# Mutating a nanobody against a CbiX/SirB domain protein

The target was the CbiX/SirB N-terminal domain-containing protein from a Leptospiraceae bacterium.

Target sequence: MRSNRGFILLDHGSRRAEANAVVEAVAGEIQNRRPDLSVAWAHLEICPPDLRSVVANMAEDGKREIIVHPFMLAPGKHAARDIPGLVATLESEYPQISFRVTAPIGAHPDLATIVLDRAKV

Starting nanobody, numbered sequentially along the chain: QVQLVESGGGLVQAGGSLRLSCAASGLTFSDYVNGWFRQAPGKEREFVAAIGPAGATFYADSVKGRFTISRDNSKNTQYLQMNSLKPEDTAVYYCAASTPYRPNEGRNADYWGQGTQVTVSS

Modelled complex:
Amino acid sequence: MRSNRGFILLDHGSRRAEANAVVEAVAGEIQNRRPDLSVAWAHLEICPPDLRSVVANMAEDGKREIIVHPFMLAPGKHAARDIPGLVATLESEYPQISFRVTAPIGAHPDLATIVLDRAKV
Amino acid sequence: QVQLVESGGGLVQAGGSLRLSCAASGLTFSDYVNGWFRQAPGKEREFVAAIGPAGATFYADSVKGRFTISRDNSKNTQYLQMNSLKPEDTAVYYCAASTPYRPNEGRNADYWGQGTQVTVSS
């Protein structure tokens, strides 16, 4: 019933609820499509939950693999350096967990499809 | 001490509507992922709907377009508006709250209400 793999969408965080609602919505949609994963979101800064607390909770749940996805189109220099560094620190704190950081959304080819769909053309 | 108290259940004919309420004490709903689950006799408890701290909403496919989850932070209360009810919606409905890093889909929540019966007759 419960998944052994954690999957975390990580964005920058915002004081604006509508900005934070985006990562919440996408995490929920992924969880609907992938019941075999334990899907959560985290914010790099500004508001809870942060990545460290989400990982701590997943470790308590017995997760053995955690995948971190930077939920960003074009991460700035801080995110591009800071996220791998933060995950490396968590790897040393949780040696029982295998971590992987994916590429961010970036210029993924499906984005053109999404843009055209939003434009209804 | 955390309490989640459901109300608004009852008997309704197919095609009808009900609105469930869940009032919380001992926690602030807007800090949690709030949700509804249901359990019919002889079946496993299943996810119905959830609303996150930032207001994103999630629905099981079987209820999309018919049910709407909402939250009133000033009353520390969440609601489930159920429209176009079908006999297969008959179940005990449970209010739930989970920490914000654990969406409720397919998982146990941290806190549960005692449940309210919804019966949909044909």

All structures and binding outcomes here were predicted by computer, not measured.

## Step 1: A54M+Y101W

Under A54M+Y101W, predicted binding was worse, so the starting design remained the parent sequence. Binder A54 had nestled against target helix residues A17, N20, A21 and E24, and binder Y101 against target P49, V54 and N57. The mutant could not be placed reliably, perhaps because one or both larger side chains lacked room.

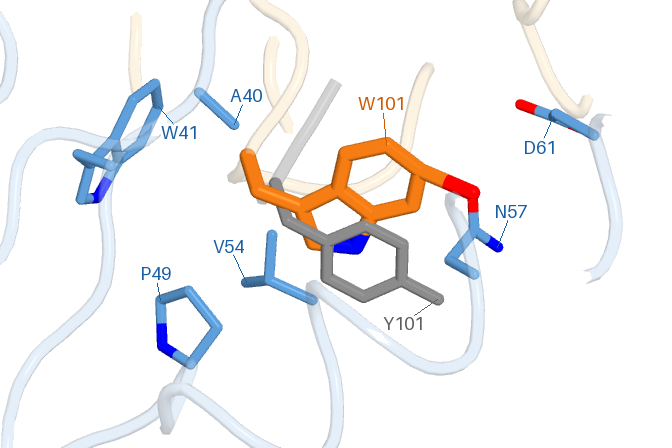
Y101W near target P49, V54 and N57, with the old side chain gray, the new one orange and target residues blue. Here and below, any dashes link polar atoms that lie close in one sampled model; only those that persist from model to model count as bonds in the text.

## Step 2: F58L+G106Y

With F58L+G106Y installed, the nanobody was predicted to be a superior binder, and both mutations were kept. In CDR2, the smaller L58 touched target G28, E29 and N32, where phenylalanine had touched E24, A25 and G28. Binder Y106 found no consistent partner, while binder Y101 picked up target S53. Either mutation could have been responsible.

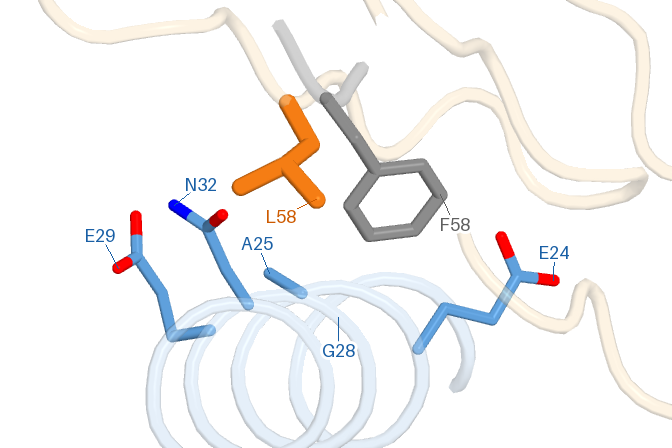
F58L beside target E24, A25, G28, E29 and N32.

## Step 3: P53Y

P53Y rendered the modelled binder far less sticky and was dropped. The CDR2 proline had rested on target W41, and with tyrosine no dependable complex emerged. Proline probably supplied both a compact surface for the indole and a restraint on the loop.

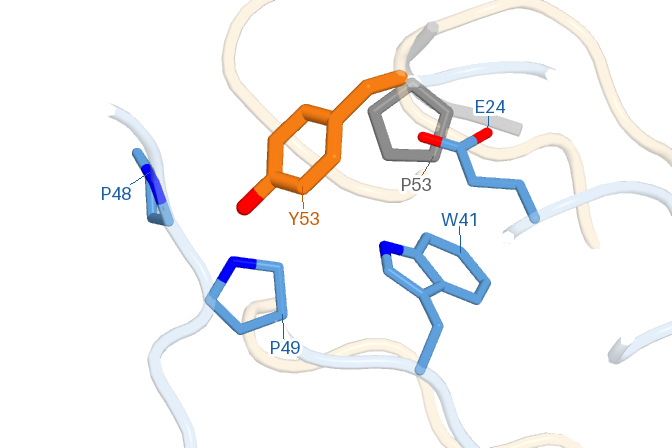
P53Y near target E24, W41, P48 and P49.

## Step 4: P53Y+E105Y

P53Y+E105Y was expected to give a far poorer binder than the parent sequence, which stood. Besides the proline on target W41, it removed a glutamate that hydrogen-bonded to target S38 but lay near the like-charged target D61. Placement was again uncertain, and removing that charge did not rescue P53Y.

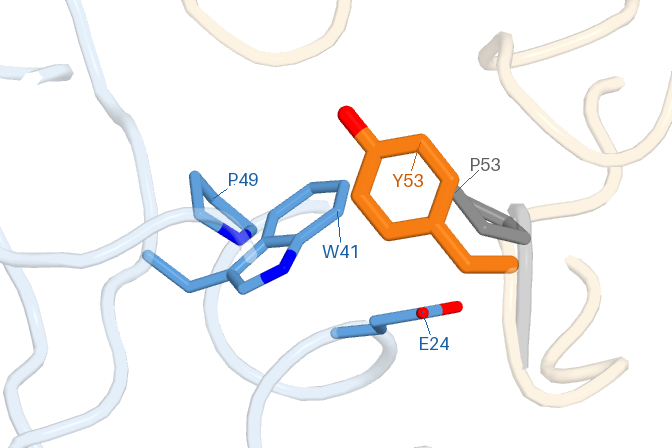
P53Y laid onto the earlier pose, near target E24, W41 and P49.

## Step 5: Y59R+N104D

With Y59R+N104D in place, predicted engagement of the target was far worse, and neither was kept. Binder Y59 and N104 had only grazed target N32 and Q31, respectively. Such light contacts did not explain why the mutant, with two new charges, lacked a credible binding mode.

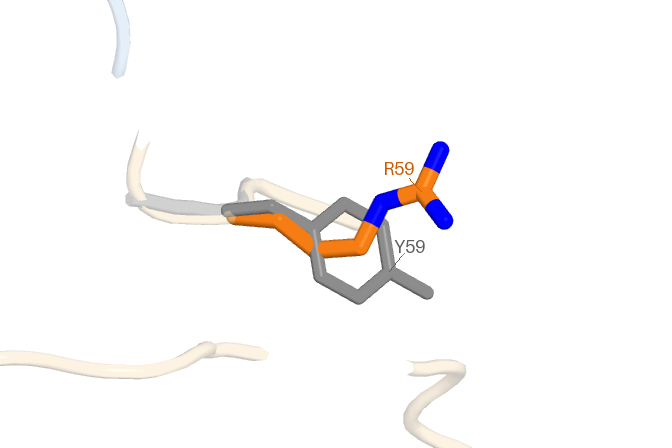
Y59R laid onto the earlier pose, with no target residue close enough to draw.

## Step 6: A54V

Under A54V, computed binding was far worse, so alanine stayed. Its methyl had fitted against target A17, N20, A21 and E24 while its backbone hydrogen-bonded to E24. Valine, like the earlier methionine-containing mutant, yielded no trustworthy pose, suggesting that this spot had room for only a very small side chain.

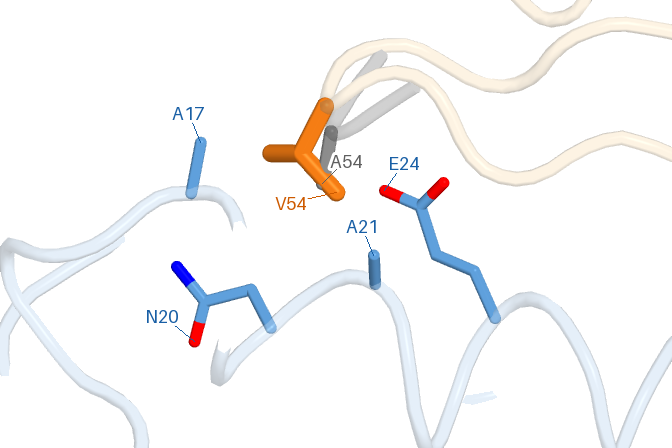
A54V laid onto the earlier pose, against target A17, N20, A21 and E24.

## Step 7: E105V

With E105V installed, the nanobody was a superior binder in the prediction and became the parent sequence. Valine gave up glutamate's hydrogen bond to target S38 and lay against target W41. Binder N104 took over bonding to S38, and binder P103 traded target V39 for M58, though binder Y101 lost target N57. Relief of repulsion from target D61 plausibly helped, as did the nonpolar contact.

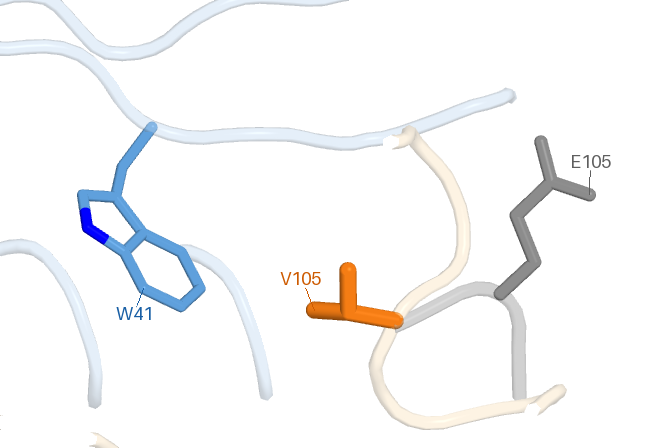
E105V beside target W41, with the old binder laid onto the new pose.

## Step 8: P53V+N104G

P53V+N104G made for a poorer predicted binder and was discarded. Binder V53 formed a backbone hydrogen bond to target E24 but lost proline's contact with W41. Binder G104 still paired with the backbone of target V39, without asparagine's bond to S38. Lost contacts or looser loops at either site could have mattered.

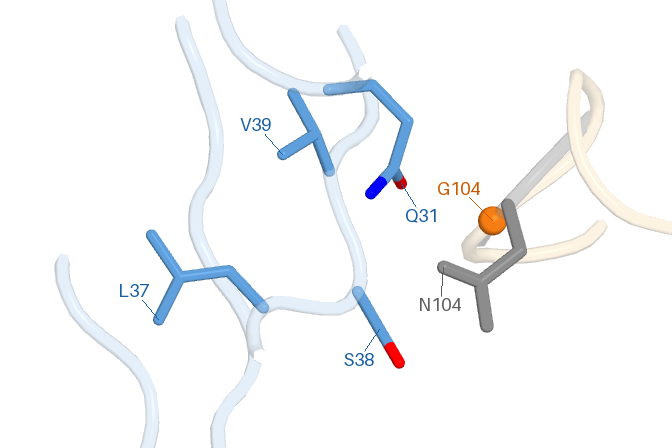
N104G near target Q31, L37, S38 and V39.

## Step 9: P100S+P103L

With P100S+P103L in place, the target was engaged less well in the model, so both CDR3 prolines stayed. Binder P100 had touched target W41 and P49, and binder P103 target S38 and M58. Serine merely brushed target N57, leucine had no lasting partner, and the nanobody shifted. The rigid rings may have been shaping the loop.

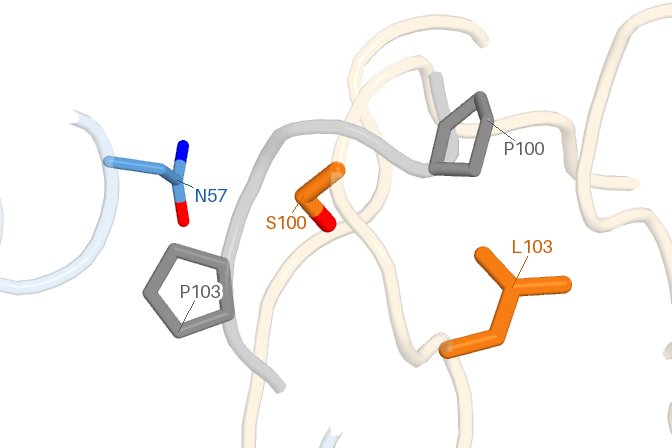
P100S+P103L and target N57, with the old binder laid onto the new pose.

## Step 10: N104I

N104I left the binder far less sticky in the prediction and was rejected. Asparagine had hydrogen-bonded to target S38 and paired with the backbone of target V39, whereas isoleucine gave no reliable arrangement. It cannot make a side-chain hydrogen bond, and its branching near the backbone may have fitted poorly here.

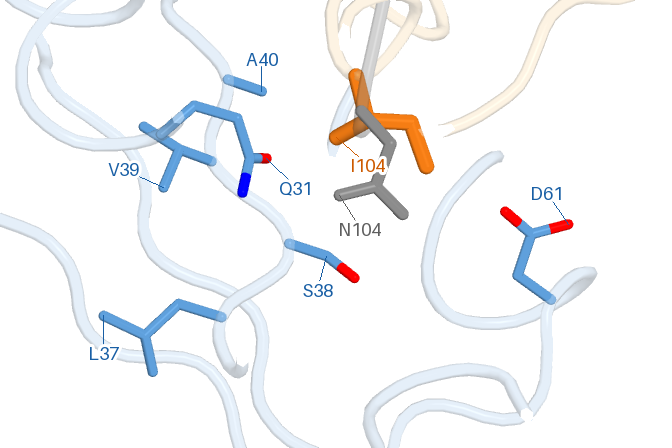
N104I near target Q31, S38, V39 and A40.

## Step 11: Y101S+N104W+Y106H

Under Y101S+N104W+Y106H, predicted binding was better, and all three were carried forward. Binder W104 lost the bond to target S38 but kept the V39 backbone pairing, spread across target E24, A27, G28 and W41, and hydrogen-bonded to the E24 backbone. An indole, broad and flat with one donor, seemed suited to this surface between helix and strand.

Binder residue 106 left target G28 and W41 to hydrogen-bond with D61. The small binder S101 gave up target P48 and P49, touched S53 and V54, and hydrogen-bonded to N57. No single mutation could be credited.

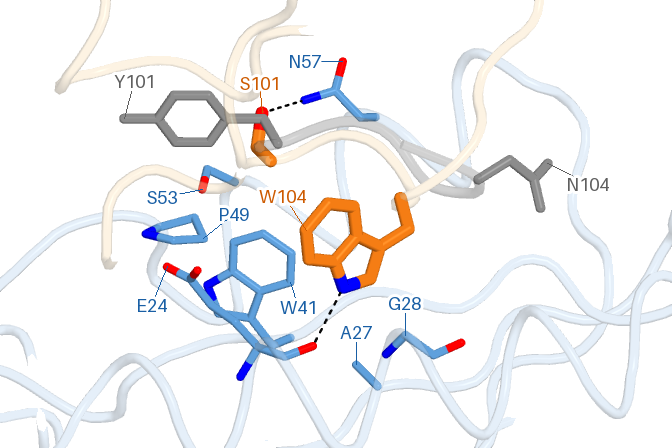
Y101S+N104W among target E24, A27, G28, W41, S53 and N57.

## Step 12: G55F+S101M

With G55F+S101M installed, the nanobody was predicted to be a greatly inferior binder, and the parent sequence stood. Methionine kept target S53 but lost V54 and the N57 hydrogen bond, and binder H106 lost its bond to target D61. Binder residue 55 only skimmed target E24 either way, though replacing glycine could have strained CDR2.

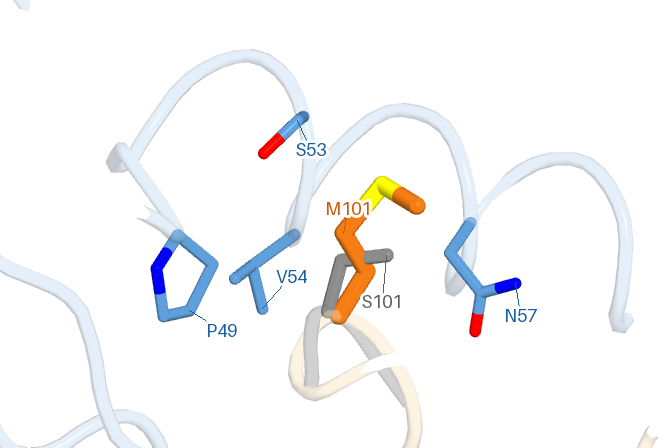
S101M near target P49, S53, V54 and N57.

## Step 13: S101Y+R102Q

S101Y+R102Q rendered the modelled binder less sticky and was set aside. Tyrosine returned to target P49 at the expense of V54 and the N57 hydrogen bond, and binder H106 again let go of target D61. Binder R102 had made only faint contacts, but glutamine removed a positive charge near that aspartate, which may also have hurt.

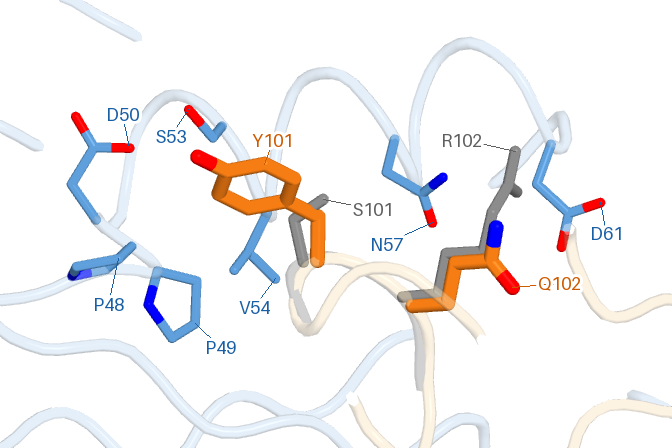
S101Y+R102Q near target P49, S53, V54, N57 and D61.

## Step 14: V33I+H106Y

V33I+H106Y was expected to give a better binder than the parent sequence, and replaced it. In CDR1, I33 met target W41 as valine had, with one more carbon to offer. Binder Y106 preserved the hydrogen bond to target D61 and added packing against it. Binder Y59 also gained a backbone hydrogen bond to target N32, and binder R102 settled against target N57. Closer packing from either mutation could explain the gain.

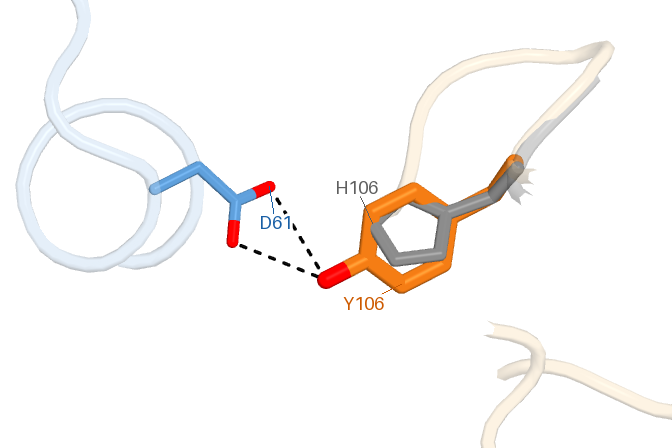
H106Y beside target D61.

## Step 15: L58F+S101N+Y106I

With L58F+S101N+Y106I in place, computed engagement was far worse, and none was kept. Binder F58 added target E29, but binder N101 lost the hydrogen bond to target N57 and binder I106 lost target D61 entirely. The bond from binder Y59 to target N32 also went. These polar losses probably outweighed the added packing.

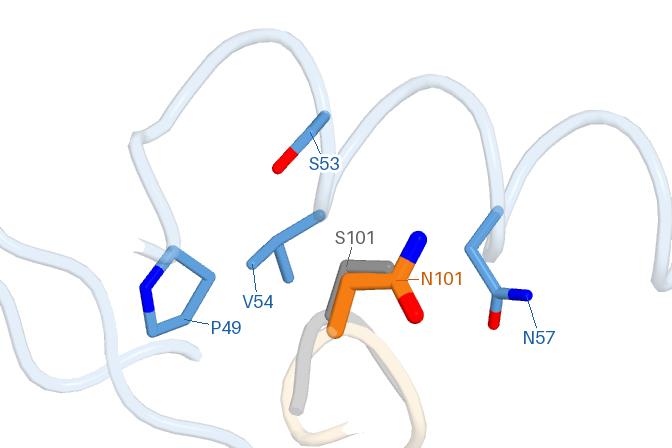
S101N near target P49, S53, V54 and N57.

## Step 16: S101Y+V105F

Under S101Y+V105F, predicted binding was far worse, leaving the parent sequence unchanged. Tyrosine again exchanged target V54 and N57 for P49. Binder V105 had lightly touched target Q31, whereas phenylalanine found no stable contact. Binder Y106 lost its bond to target D61 and instead met Q31 and P35.

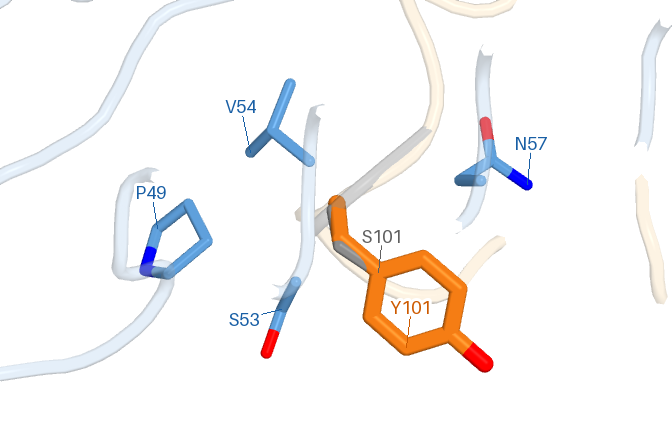
S101Y near target P49, S53, V54 and N57.

## Step 17: V105F

With V105F alone installed, the nanobody was an inferior binder in the prediction, so valine stayed. The ring again lacked a partner, and binder Y106 lost target D61. A new salt bridge from binder R102 to that aspartate apparently did not compensate. The milder decline than in step 16 suggested that S101Y had carried its own cost.

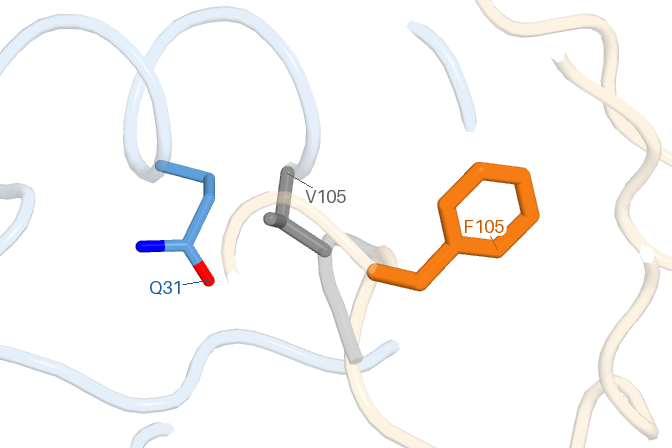
V105F beside target Q31.

## The final design and what the target wants

The best design came from step 14. It carried V33I+F58L+Y101S+N104W+E105V+G106Y, had a confidently modelled interface, and was predicted to bind far better than the start.

Final sequence: QVQLVESGGGLVQAGGSLRLSCAASGLTFSDYINGWFRQAPGKEREFVAAIGPAGATLYADSVKGRFTISRDNSKNTQYLQMNSLKPEDTAVYYCAASTPSRPWVYRNADYWGQGTQVTVSS

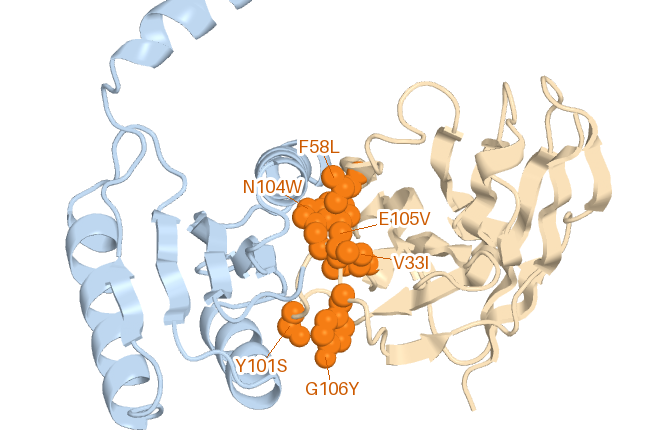
The final complex, with the target pale blue, the binder pale orange and the mutated side chains as orange spheres.

The predictions favored a compact CDR2 against the target helix, with tiny A54 beside target A17, N20, A21 and E24, and L58 on target G28. They also favored surrounding target W41 with nonpolar side chains from binder I33, P53 and W104, the last hydrogen-bonding to both helix and strand backbones. Target N57 and D61 were best served by hydrogen-bonding partners: a small serine at binder position 101 and a tyrosine at 106. At binder position 105, modest, uncharged valine did best.

On the binder, the predictions argued against enlarging 54 or 101, placing an acid or a bulky ring at 105, putting isoleucine at 104, and replacing P53 or the P100 and P103 pair.